# A minibinder against a Thioalkalivibrio globin, side chain by side chain

The target is a globin from Thioalkalivibrio.

Target sequence: MKRTLQPLCDKIGHERIKAVIHAFYGKLRSDAQLGHFFAHIEDFSSHEARISDFWYTAMGGRLEHPPQVDMVGKHFPLGIQDADIDRWLEHFRATTAEHLEPGLAEQWVFMAEGIAGRLRQIVVHHQLR

Starting binder sequence: SRDRNEAQIFTIRALWRAEGVKDSEKVFREFAKEVRSKLAAGEKLDFDDIFSIGQRYMDEADQ

Structure prediction before any mutation:
Amino acid sequence: MKRTLQPLCDKIGHERIKAVIHAFYGKLRSDAQLGHFFAHIEDFSSHEARISDFWYTAMGGRLEHPPQVDMVGKHFPLGIQDADIDRWLEHFRATTAEHLEPGLAEQWVFMAEGIAGRLRQIVVHHQLR
Amino acid sequence: SRDRNEAQIFTIRALWRAEGVKDSEKVFREFAKEVRSKLAAGEKLDFDDIFSIGQRYMDEADQ
């Protein structure tokens, strides 16, 4: 079966993914509600690179050494609440809108909303999907 | 990783929505269930594998 749709990683491109993730983490680190969740990260450049590569490969990108990322257990530490996830998504929507065409921003935001929904169920509400 | 595969499930749904394919929660749940079942059985699925599974479900939904 032939693939009939262009993968999102190619529509956005790896460099724009990096730019969005960098700007996004800038917002998160400076947010009064969310910043404390990131206080123990020593090398943000390396962390951001790993997160960027995760999104790139999640969107169909290929890398020789794809990163290991635990979105549920390691990306959002224990104690995160629905309000924190809502605030996280607000920053994500804002950052994608600032960097990308509306159609591409919508696609990436839709992915993030799906992952966040799973995070709410598992981490906040202690449910399995 | 399993987290990457989970994100890829939502990537496929986002791509179908963007291209105007009818987006049914029932169809998505069935697609996600098949992918997760294969992963639980020990199959290693790359993006193209998950994309192909999703194509089949979305084609059926458009009929």

All structures and binding outcomes described here are computed predictions, not laboratory measurements.

## The target-facing side of helix 1

The first mutant, A14E, ranks far worse than the starting design. The binder's A14 lies against Q107 and F110 on a target helix, and with glutamate there the binder has no reliable placement on the target. A longer, charged side chain is probably hard to accommodate where the helices meet.

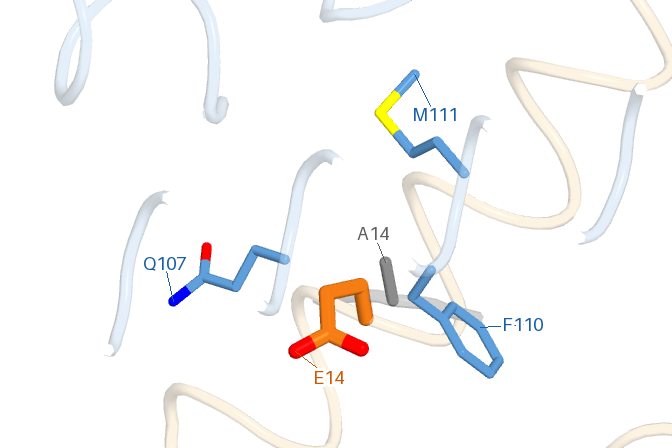
A14E beside target Q107, F110 and M111, with the old side chain in gray, the new one in orange and the target's residues in blue. Each close-up shows one of several predicted models, with close polar atoms joined by dashes; only those that persist from model to model count as bonds in the text.

With E6K+A7G, the modelled interaction gets much weaker. Binder E6 forms a salt bridge with target R118, while A7 nestles against target F54 and I115; the mutant finds no convincing pose. Lysine could repel the arginine, and glycine both removes a methyl group and tends to loosen a helix, so either substitution may be responsible.

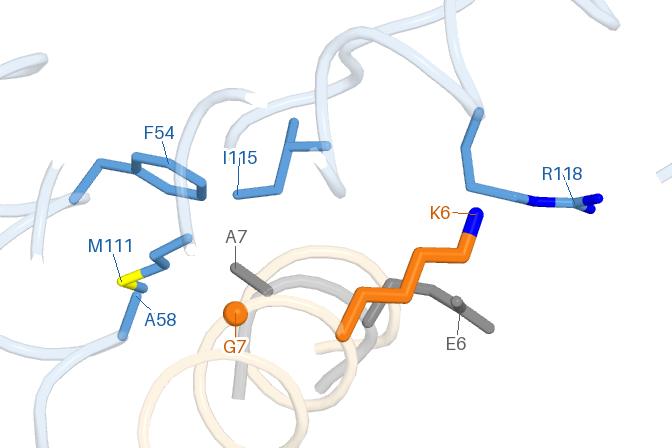
E6K+A7G with target F54, A58, M111, I115 and R118.

E19L is predicted to be strongly deleterious. In the starting design, E19 touches target L5 and pairs with the positive charge of target K11. Leucine cannot make that salt bridge, which may be why the mutant cannot be placed with confidence. The starting design remains the running best.

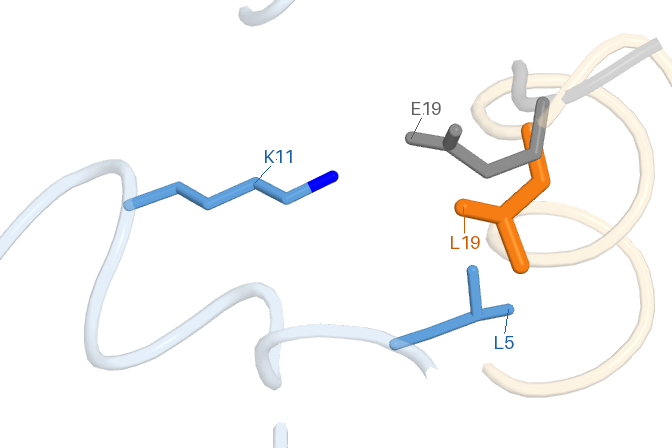
E19L, laid onto the earlier design's pose, near target L5 and K11.

R4I ranks about the same. The arginine hydrogen-bonds to target T57 and the backbone of target P67. Isoleucine gives up those bonds but still rests against target F54 and T57. Elsewhere, binder F10 reaches target I115 and binder D46 pairs with target R62, perhaps offsetting the loss. The substitution is not kept.

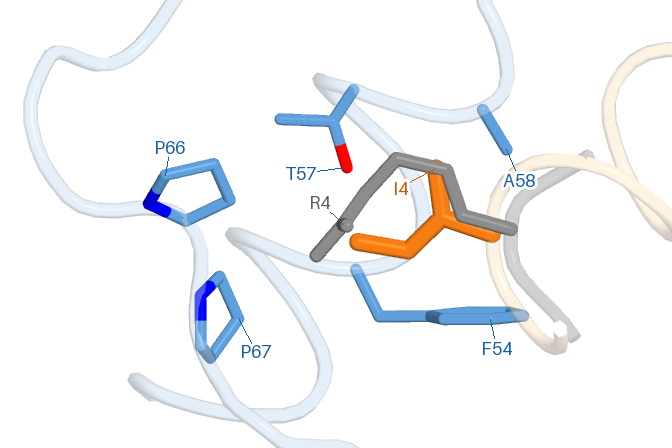
R4I among target F54, T57, A58, P66 and P67.

## Around target L5 and M111

F51L, on binder helix 3, improves the modelled interface greatly. Phenylalanine leans on R3 and L5 in the target's N-terminal loop, whereas leucine touches only L5. Helix 1 also adjusts: binder L15 meets target L5, F10 meets target I115, and E19 trades its contact with target L5 for a backbone hydrogen bond to target R3. The smaller hydrophobic side chain may let the loop settle more comfortably against the binder. This mutant becomes the running best.

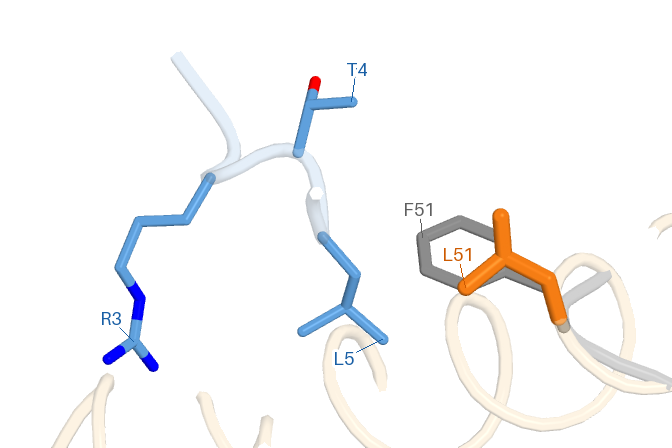
F51L next to target R3, T4 and L5.

Back on helix 1, T11S is superior by the score. Threonine touches target M59 and M111 and hydrogen-bonds to the backbone of target A58; in this model, serine retains only the M111 contact. Those losses do not explain the gain, although shedding a methyl group might relieve crowding. The running best now carries F51L+T11S.

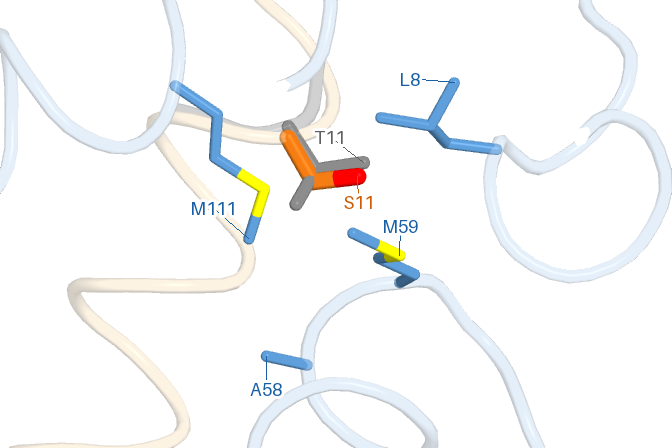
T11S surrounded by target L8, A58, M59 and M111.

## Helix 1 and its neighbours on helices 2 and 3

R17P ranks worse. Binder R17 lies against target F110 and forms a salt bridge with target E106, while proline touches target R3 instead. The bridge from binder E6 to target R118 also disappears, and binder D3 takes it over. Proline lacks the backbone NH that a helix needs, so a distorted helix may underlie this rearrangement.

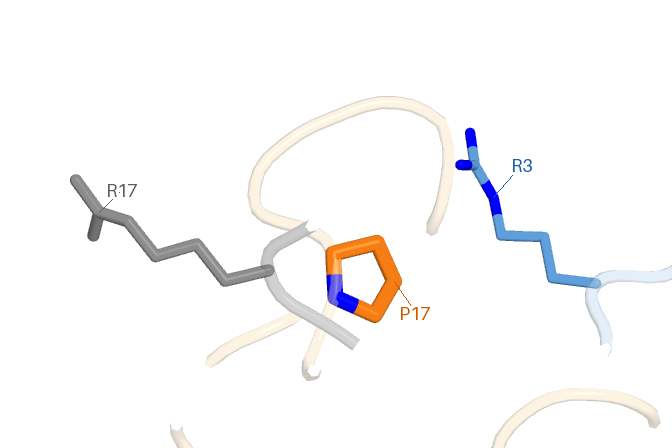
R17P near target R3, with the old binder laid onto the new pose.

F10H is predicted to be neutral and is not carried forward. Histidine keeps the phenylalanine's contacts with target M111, G114 and I115, losing the one with R118. Since the target's glycine has no side chain, it plausibly leaves room for a flat ring, even a fairly polar one.

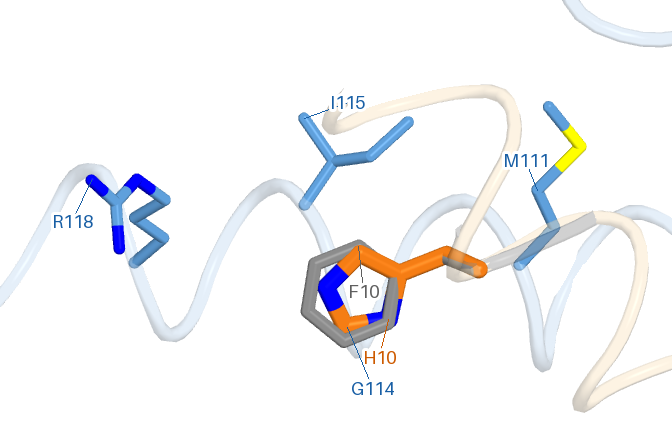
F10H against target M111, G114, I115 and R118.

Under L15F+D48L, the modelled interface deteriorates sharply. Binder L15 runs along target L5, Q6, P7 and L8, but phenylalanine shifts to target T4, L5 and Q6. On helix 3, the salt bridge from D48 to target R62 gives way to a leucine that only grazes it. Extra bulk against the loop and the lost charge pair are both plausible causes.

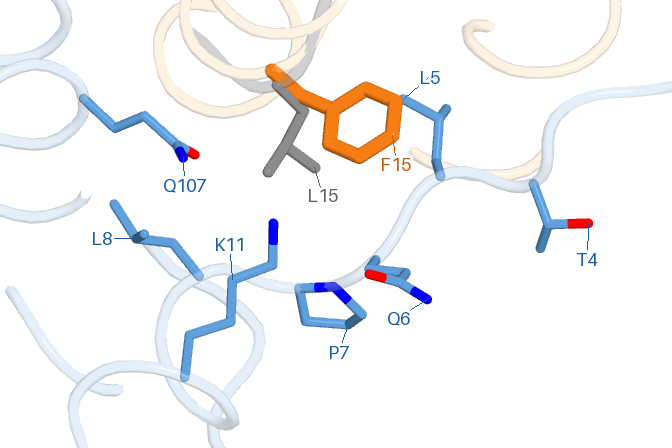
L15F beside target residues T4 through L8, K11 and Q107.

R4L+S11V ranks far worse than the running best. Leucine exchanges the arginine's hydrogen bonds for nonpolar contact with target F54, T57 and A58, and valine touches target A58 as well as M111. Meanwhile, binder F10 loses target M111, A14 loses target Q107 and L15 loses target L8. A branched residue at position 11 may nudge the helix out of place, though its effect cannot be separated from that of R4L.

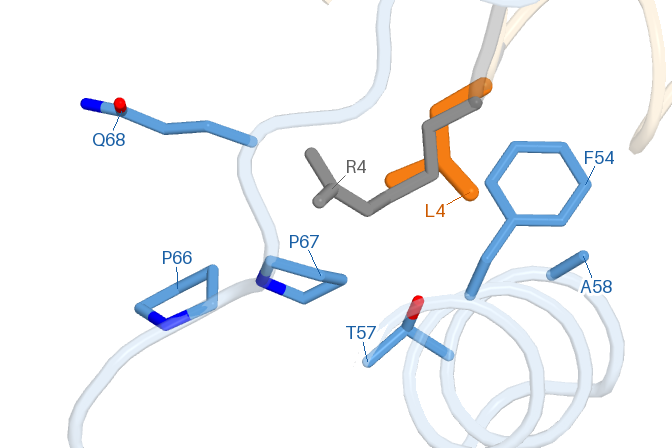
R4L with target F54, T57, A58 and P66 through Q68.

A14V+R36Q is far inferior by the score. Valine adds target F110 and M111 to alanine's contact with Q107, and glutamine on helix 2 removes a positive charge near target R118. Both look reasonable locally, yet binder W16, A18 and Q55 lose contacts with target L5, Q107 and R3, respectively. Together with A14E, this suggests that position 14 has little spare room, but R36Q may contribute too.

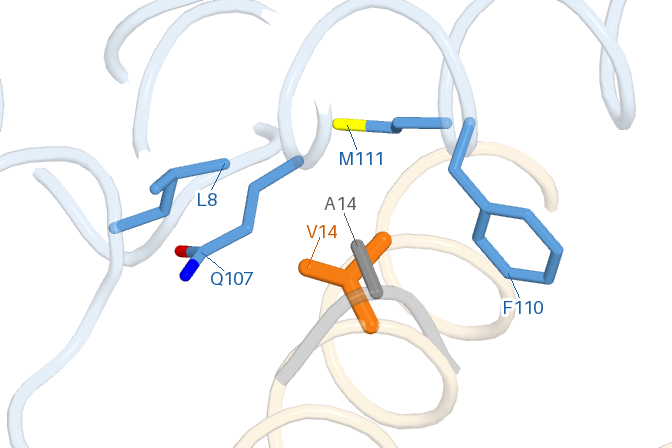
A14V among target L8, Q107, F110 and M111.

The modelled interaction gets much weaker with S11I+E19W. In the running best, S11 touches target M111, and E19 holds target R3 through a salt bridge and a backbone hydrogen bond. The mutant yields no trustworthy pose to inspect. Crowding at position 11 and loss of the acid at position 19 would each fit the earlier results.

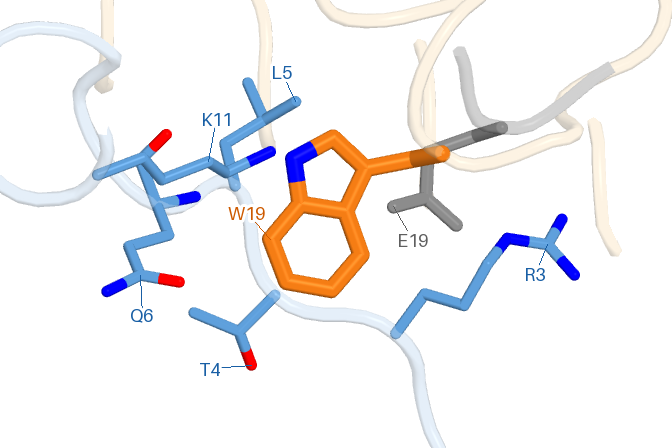
E19W near target R3 through Q6 and K11.

## From the start of helix 1 toward the target's N-terminal loop

D3I leaves the ranking essentially unchanged and is set aside. Binder D3 touches target M71 and hydrogen-bonds to its backbone, but also sits near the like charge of target D70. Isoleucine contacts target F54 instead. Relief from repulsion and a new hydrophobic contact may roughly balance what is lost.

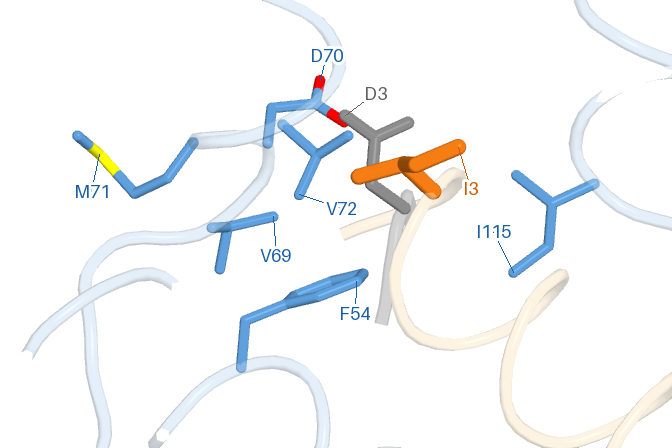
D3I with target F54, V69 through V72 and I115.

R13K is neutral in the prediction, so arginine stays. Both side chains lie against target F110, and either probably offers the ring a similar long, flexible stem with a positive tip.

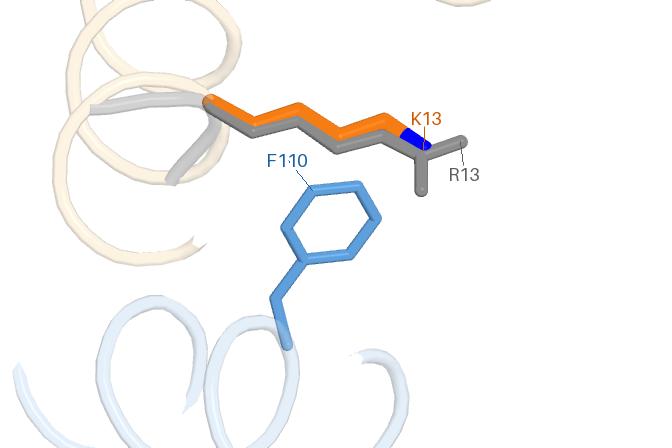
R13K beside target F110.

With L15A, the modelled interaction is about as strong as before. Leucine's contacts along target L5 through L8 shrink to a faint brush with target L5, Q6 and Q107, while binder R4 settles against target T57. Leucine is retained, but its contacts seem to matter less than their extent suggests.

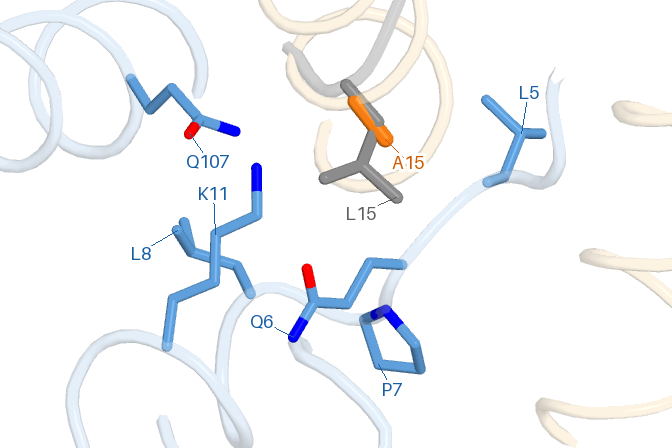
L15A alongside target L5 through L8, K11 and Q107.

D3E+S11V is predicted to be deleterious. Glutamate stays near the negative charge of target D70 and loses aspartate's hold on target M71. Valine still touches target M111, but binder F10 loses that residue and A14 loses target Q107, just as in R4L+S11V. The repeated pattern casts suspicion on valine, although neither mutant tests it alone.

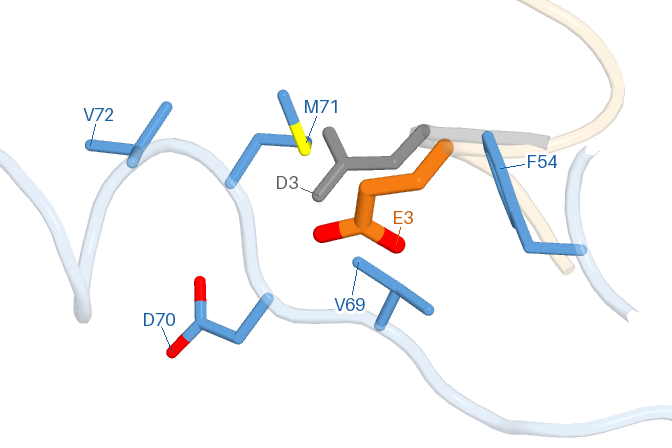
D3E near target F54 and V69 through V72.

W16L+S52A ranks better and becomes the running best. Binder W16 rests on target L5, which leucine hardly reaches, and position 52 on helix 3 has no persistent target contact as either serine or alanine. The new contacts appear elsewhere, between binder A14 and target F110 and between binder L51 and target P7. The benefit may be indirect, through reduced bulk or alanine's preference for helices, and cannot be assigned to either substitution.

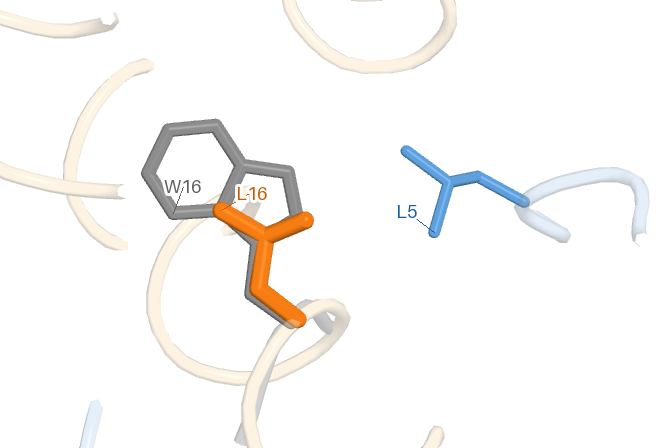
W16L next to target L5.

L16Y+R17K ranks about level with that design and is not adopted. Tyrosine restores contact with target L5, while lysine stays against target F110 without arginine's salt bridge to target E106. Binder A14 loses target F110, and L15 loses target L8. These changes may cancel, or each may simply be small.

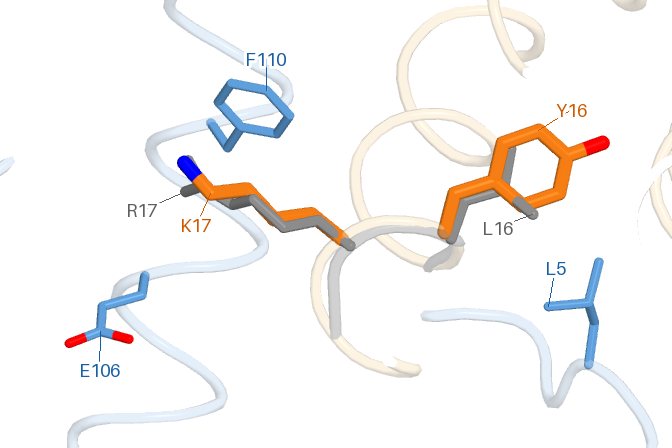
L16Y+R17K with target L5, E106 and F110.

## The interface as a whole

The best design overall carries T11S+W16L+F51L+S52A. It ranks far better than the starting design, and its interface is predicted with confidence.

Final binder sequence: SRDRNEAQIFSIRALLRAEGVKDSEKVFREFAKEVRSKLAAGEKLDFDDILAIGQRYMDEADQ

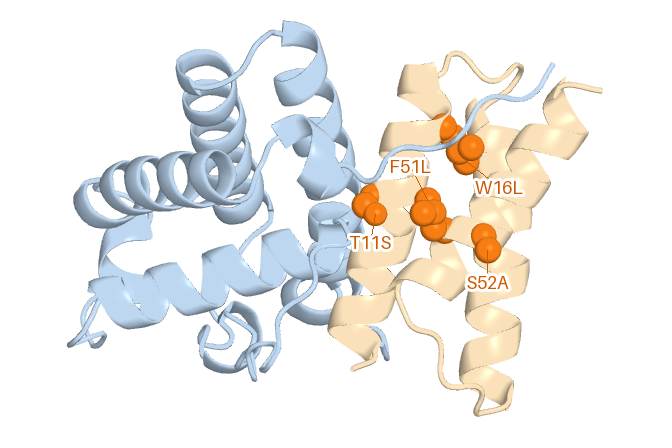
The whole final complex, with the target in pale blue, the binder in pale orange and the side chains that differ from the start as orange spheres.

The predictions favor a binder whose first helix presents small side chains at the centre of the interface. A7 fits against target F54 and I115, and A14 against target Q107 and F110. S11 touches target M111 and, in the final model, hydrogen-bonds to the backbone of target A58. Alongside them, position 10 lays a ring over target G114, with phenylalanine and histidine ranking alike. At the target's N-terminal loop, the clearest preference is for leucine over phenylalanine at binder position 51, against target L5 and P7. Binder L16 and A52 are favored as a pair.

Around this core, the favored design offers acids to the target's arginines: E6 to R118, E19 to R3 and D48 to R62. The evidence is most direct for E19, the only one of these replaced on its own. Binder positions 3, 4, 13 and 15 are more forgiving, each accepting a substitution with little predicted effect.

The predictions argue against glutamate at position 14, proline at 17 and a hydrophobic replacement for E19. With less certainty, because the substitutions come in pairs, they also discourage valine or isoleucine at 11, valine at 14, phenylalanine at 15, glycine at 7 and removing the acids at 6 and 48. In these models, the globin prefers a close fit of modest side chains, edged with complementary charges, to added hydrophobic bulk.